Antibody substitutions against a DUF448 domain-containing protein

The target was a DUF448 domain-containing protein from Actinomycetota: MTEPVRTCVGCGRKAPQSELARFAAPDGTLVADRKRRLSGRGAYTCRSAACFERARARRAFARTLRRAVAVPAGLNALLDEG

The starting antibody Fv, with heavy (H:) and light (L:) chains each numbered sequentially, was: VH: EVQLVESGGGLVQPGGSLRLSCAASGFTFSSYVMSWVRQAPGKGLEWVSVIKIRGTTYYADSVKGRFTISRHNSKNTLYLQMNSLRAEDTAVYYCARIDWDDAVWGQGTTVTVSS VL: DIVMTQSPSFLSASVGDRVTITCRASQGINTYVAWYQQKPGKAPKLLIYAVKYLDSGVPSRFSGSGSGTEFTLTISSLQPEDFATYYCQQLDNLARLTFGQGTKLEIK

All structures and effects on binding were computed, and none was tested experimentally.

The first variant was H:W100V/H:D101Y. In CDR-H3, H:Trp100 lay against target Ala32, Leu75 and Leu78, while H:Asp101 hydrogen-bonded to the target backbone at Arg34 and Lys35. Given these substitutions, the model expected greatly diminished binding. No reliable pose emerged, perhaps because both a large ring and a compact hydrogen-bond acceptor were gone. The starting design remained the parent, the best design so far.

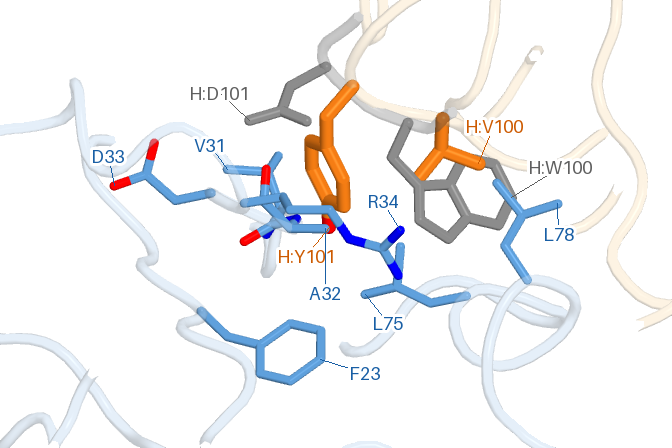
H:W100V/H:D101Y is laid onto the parent's pose near target Arg34 and Leu78, with old side chains gray, new ones orange and target residues blue. Throughout, dashed lines are the polar contacts of just the one model drawn; the text counts only contacts that most of the models share.

Next came H:D99S/L:Y53I. H:Asp99 formed a salt bridge with target Arg34, and L:Tyr53 in CDR-L2 rested on target Pro26 and Leu38. The pair likely made the antibody a far looser binder. Its placement became uncertain; losing either the charge or the flat ring could have been responsible.

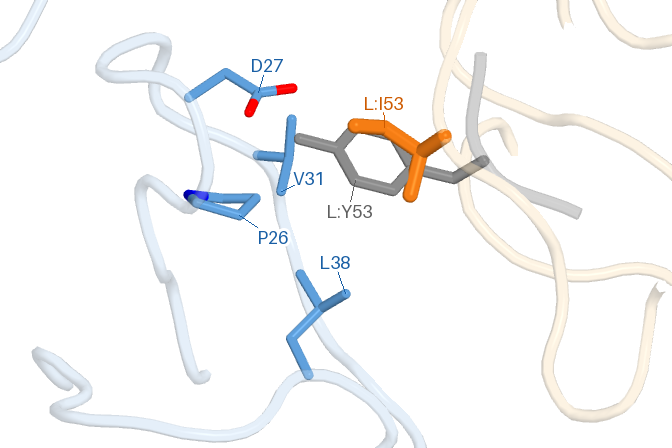
L:Y53I is shown with target Pro26 and Leu38.

H:R54N/L:N30Q replaced a CDR-H2 arginine paired with target Asp80 and a CDR-L1 asparagine bonded to the backbone of target Ala73. Modeling suggested that the binder lost affinity. H:Asn54 only grazed target Asp80 and Glu81, H:Thr56 lost its bond to Glu81, and L:Gln30 met target Pro72. The acidic patch probably preferred a positive partner.

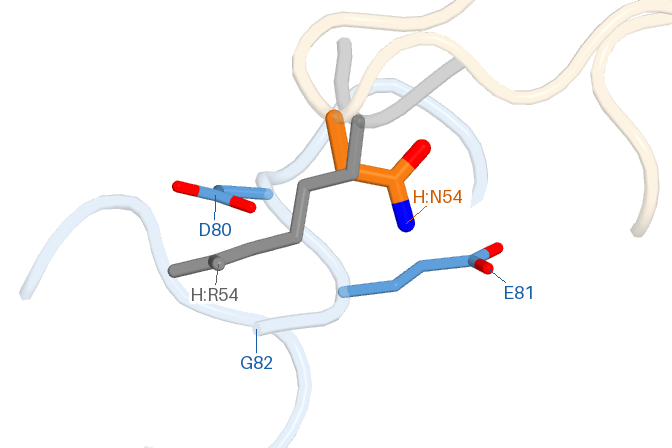
H:R54N is shown with target Asp80 and Glu81.

L:Y53N/L:D55E changed the tyrosine over target Pro26 and Leu38, plus an aspartate that brushed target Lys35. In this variant, the predicted interaction was greatly weakened. There was no dependable pose, though small, polar asparagine would plausibly cover that nonpolar patch poorly.

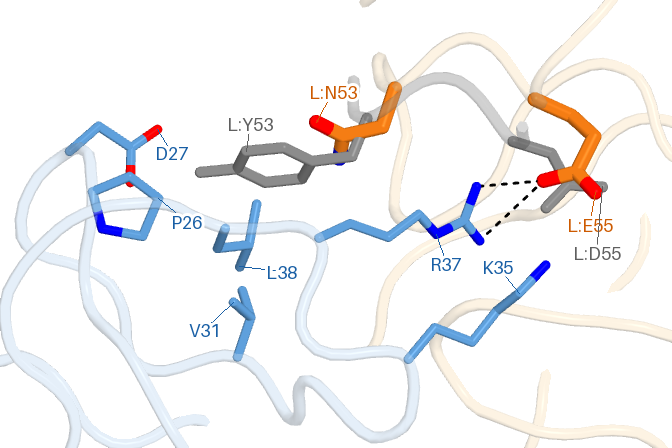
L:Y53N/L:D55E is shown with target Pro26, Lys35 and Leu38.

H:S31Y/L:Y49S altered two light contacts, from H:Ser31 in CDR-H1 to target Arg34 and from framework L:Tyr49 to target Ala32 and Leu38. The model expected much poorer binding. H:Tyr31 reached target Ser18, Glu19 and Arg47, L:Ser49 made no lasting contact, and H:Arg54 lost its salt bridge. Adding bulk on one side while removing it on another may have shifted the fit.

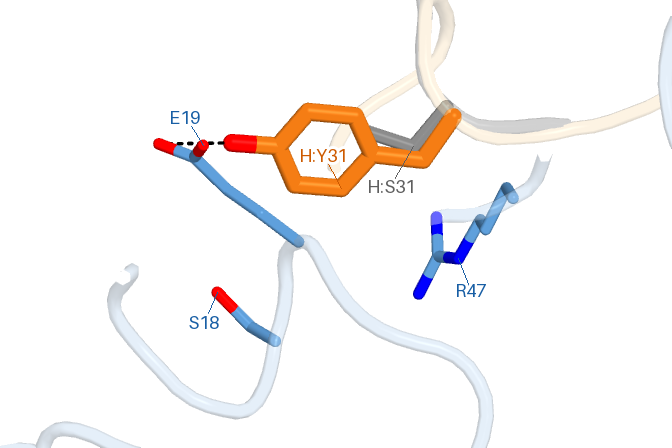
H:S31Y is shown near target Ser18, Glu19 and Arg47, with the parent laid onto the new pose.

In H:V33L/L:D92T, the original CDR-H1 valine touched target Leu78 and the CDR-L3 aspartate skimmed target Ala77. The result was likely a much looser binder. Both replacements kept those contacts, but despite new backbone bonds, CDR-H2 lost contacts with target Asp80 and Glu81. The longer leucine may have displaced its neighbors.

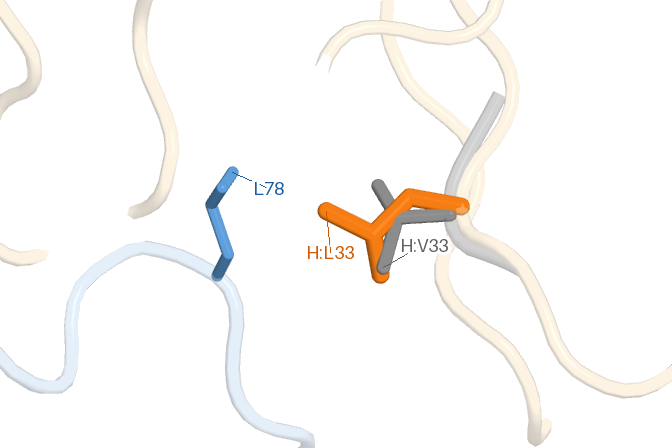
H:V33L is shown beside target Leu78, with the parent laid onto the new pose.

H:W100V/L:N30M replaced the tryptophan against target Leu75 and Leu78 and the asparagine bonded to target Ala73. Modeling suggested a large loss of affinity. As with the earlier valine variant, no convincing pose was found, hinting that valine was too small for this site, although it was never tried alone.

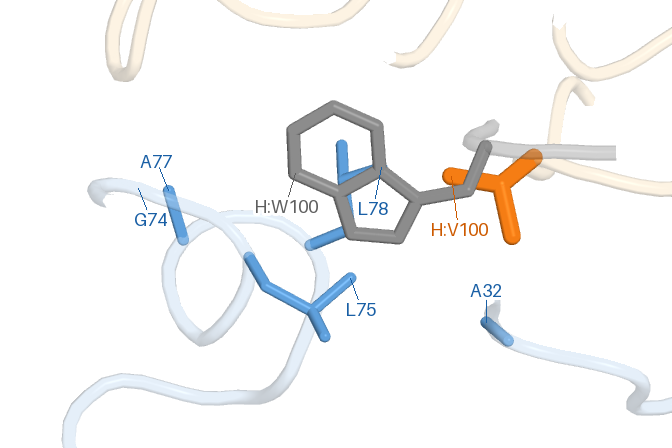
H:W100V is shown with target Ala32, Leu75 and Leu78.

H:Y32E/H:D101E changed two residues touching target Arg34, the aspartate also bonding to its backbone. The modeled interaction was sharply weakened. H:Glu32 gained a salt bridge to that arginine and H:Glu101 kept the backbone bonds, but H:Thr56 and L:Ser56 lost hydrogen bonds to target Glu81 and Arg37, respectively. Accommodating the glutamates apparently cost contacts elsewhere.

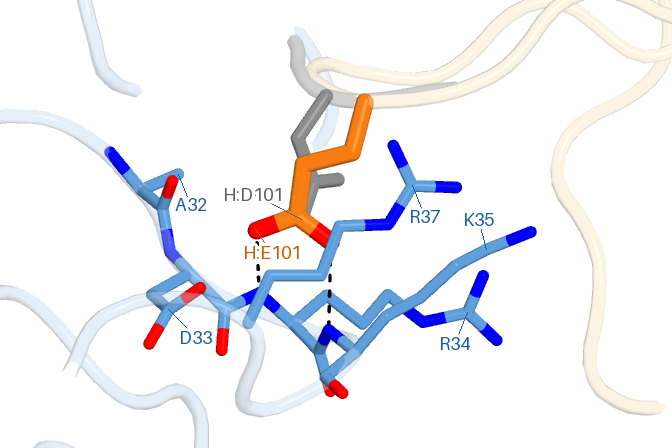
H:D101E is shown with target Asp33, Arg34, Lys35 and Arg37.

H:W100Y/L:A95G followed. Besides its nonpolar contacts, H:Trp100 bonded to the backbone of target Leu75, while L:Ala95 in CDR-L3 grazed target Ala77 and Leu78. Given this pair, the model expected improved binding, and the variant became the parent. H:Tyr100 kept the nonpolar contacts and bonded to the target backbone at Gly74, Leu75, Ala77 and Leu78; L:Gly95 stayed peripheral. A ring tipped with a hydroxyl plausibly suited this loop, though the glycine may have contributed.

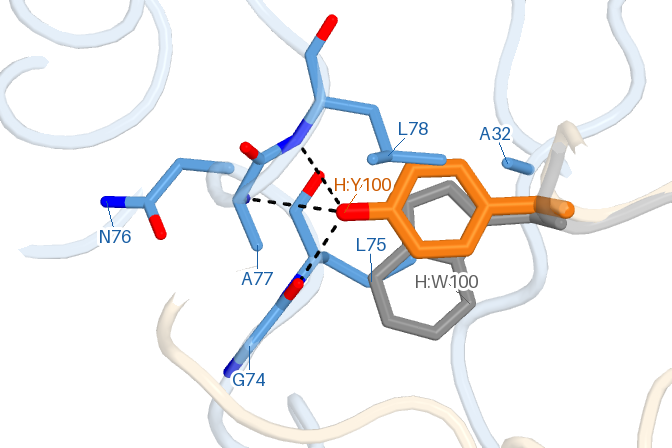
H:W100Y is shown with target Ala32 and Gly74 through Leu78.

In H:S31K/H:I98L, the serine had no persistent target contact in this parent, and the CDR-H3 isoleucine only brushed target Leu78. The substitutions likely made a tighter binder and were carried forward. H:Lys31 and H:Leu98 engaged the target no more than their predecessors, so the contacts did not explain the gain.

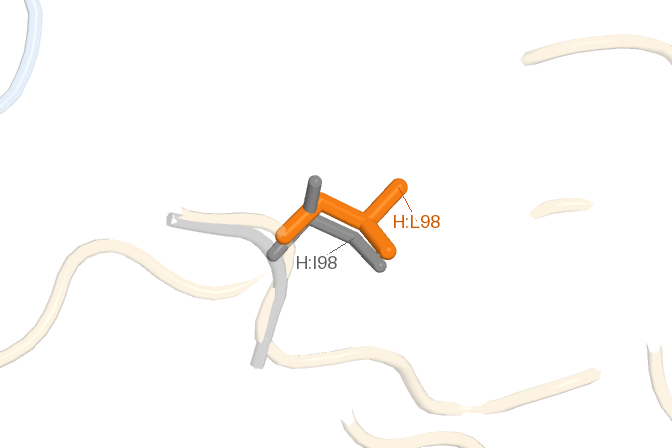
H:I98L is shown with no target residue close enough to draw.

H:I53R/L:N93D replaced a CDR-H2 isoleucine lying against target Asp80 and a CDR-L3 asparagine bonded to the backbone of target Gly74. Modeling suggested that affinity fell. L:Asp93 kept that bond. H:Arg53 formed a salt bridge with target Asp80, but H:Arg54 lost its own, and the new arginine sat near target Arg47, where like charges may have repelled.

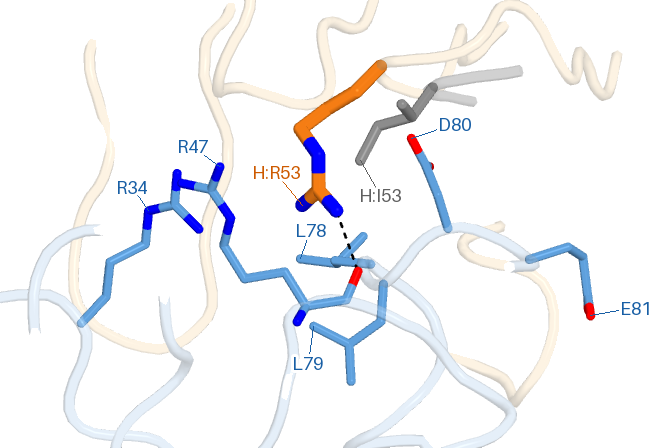
H:I53R is shown with target Arg47, Asp80 and Glu81.

H:Y32H/L:Y53W exchanged two tyrosines, the first just reaching target Arg34 and the second covering target Pro26, Val31 and Leu38. The predicted interaction was weakened. H:His32 made no stable contact, L:Trp53 lost target Val31, and H:Tyr100 lost its bond to target Leu78. Ring shape may therefore have mattered as well as aromatic character.

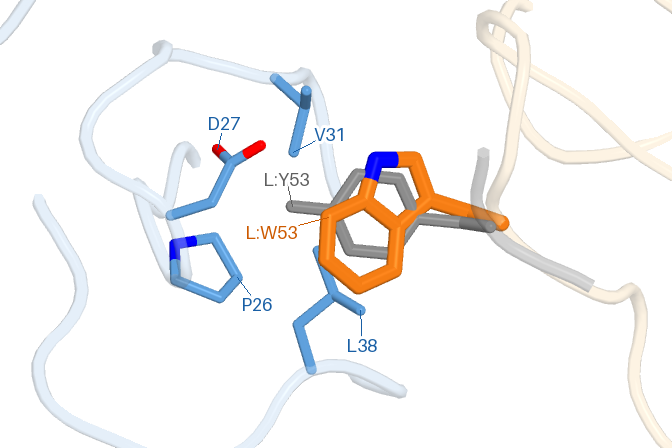
L:Y53W is shown with target Pro26, Val31 and Leu38.

H:L98V/H:D102W changed the leucine bordering target Leu78 and a CDR-H3 aspartate salt-bridged to target Lys35. The model expected severely diminished binding. It could not place the antibody reliably; trading a charge pair for a bulky neutral ring was a plausible cause.

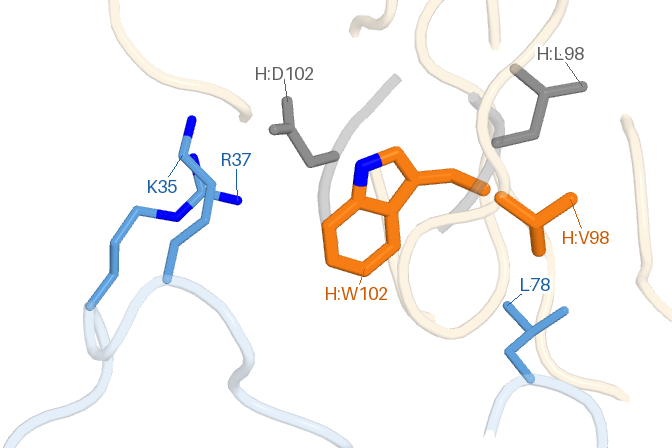
H:L98V/H:D102W is laid onto the parent's pose near target Lys35, Arg37 and Leu78.

In L:Y49N/L:L91M, the framework tyrosine leaned on target Arg37 and the CDR-L3 leucine on target Leu78. This was likely a far looser binder than the parent. No trustworthy pose resulted, but asparagine lacked the ring's broad surface, and flexible methionine may have fitted less snugly.

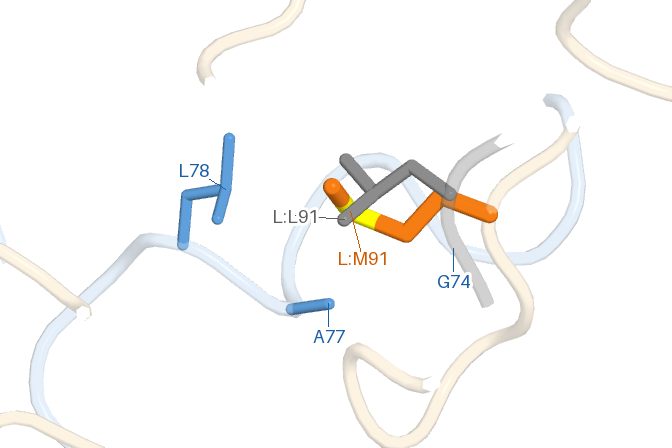
L:L91M is shown with target Gly74, Ala77 and Leu78.

H:Y100W/L:L91V replaced the tyrosine bonded along the target backbone from Gly74 to Leu78 and shortened the leucine touching target Leu78. Modeling suggested a steep drop in affinity. H:Trp100 lay against the loop without those bonds, and L:Val91 fell out of regular contact. Both losses probably mattered.

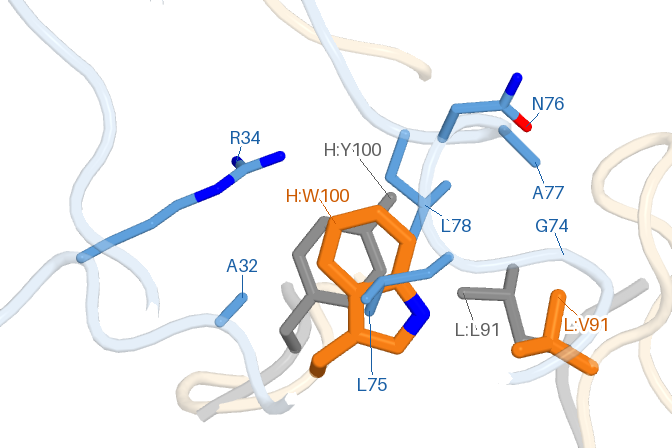
H:Y100W/L:L91V is shown with target Ala32 and Gly74 through Leu78.

H:D101F/L:N30Y replaced the aspartate bonded to the backbone of target Arg34 and Lys35, and the asparagine resting on target Ala73. The computed interaction was greatly weakened, with no well-defined pose. Phenylalanine removed a like charge near target Asp33, but its side chain could not accept those hydrogen bonds, which may have counted for more.

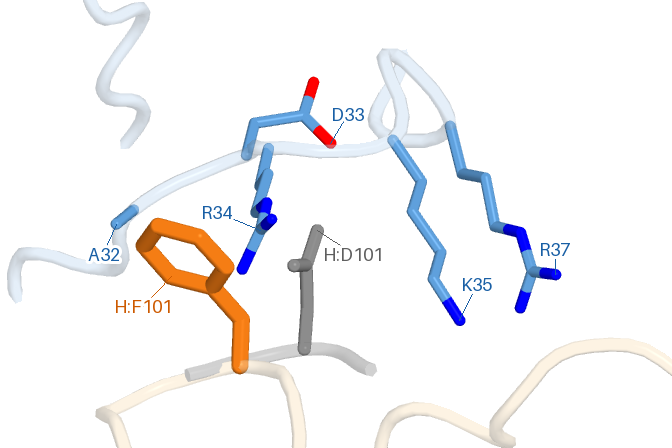
H:D101F is shown with target Asp33, Arg34 and Lys35.

The best design overall carried H:S31K/H:I98L/H:W100Y/L:A95G. It had a confidently modeled interface and was predicted to bind better than the start.

Its sequence was: VH: EVQLVESGGGLVQPGGSLRLSCAASGFTFSKYVMSWVRQAPGKGLEWVSVIKIRGTTYYADSVKGRFTISRHNSKNTLYLQMNSLRAEDTAVYYCARLDYDDAVWGQGTTVTVSS VL: DIVMTQSPSFLSASVGDRVTITCRASQGINTYVAWYQQKPGKAPKLLIYAVKYLDSGVPSRFSGSGSGTEFTLTISSLQPEDFATYYCQQLDNLGRLTFGQGTKLEIK

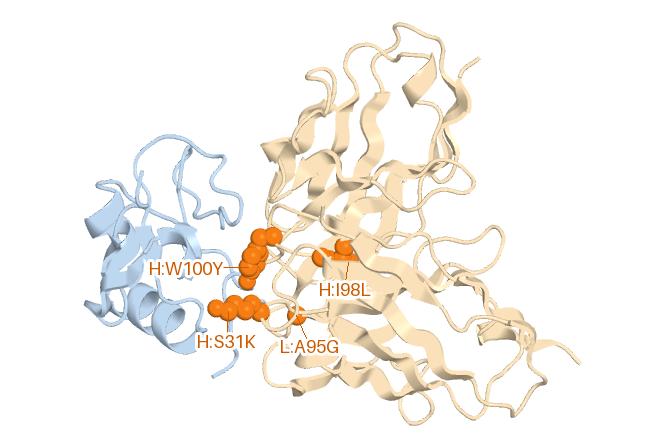
The final complex shows the target in pale blue and the binder in pale orange, with side chains changed from the start as orange spheres.

Because substitutions came in pairs, the preferences of single positions remain inferences. The predictions favored an interface centered on CDR-H3, with H:Tyr100 offering a ring to target Ala32, Leu75 and Leu78 and a hydroxyl to the nearby backbone. Around it they favored short acidic side chains: H:Asp99 and H:Asp102 for the charges of target Arg34 and Lys35, and H:Asp101 for their backbone.

Farther out, they favored positive H:Arg54 at target Asp80, polar H:Thr56 at target Glu81, and aliphatic H:Val33 and L:Leu91 around target Leu78. Tyrosines suited L:53, over target Pro26, Val31 and Leu38, and L:49, beside target Arg37. The predictions argued against shrinking these rings, enlarging L:Tyr53, replacing the CDR-H3 aspartates, placing positive charge near target Arg47, or gaining new contacts at the expense of those CDR-H2 already made.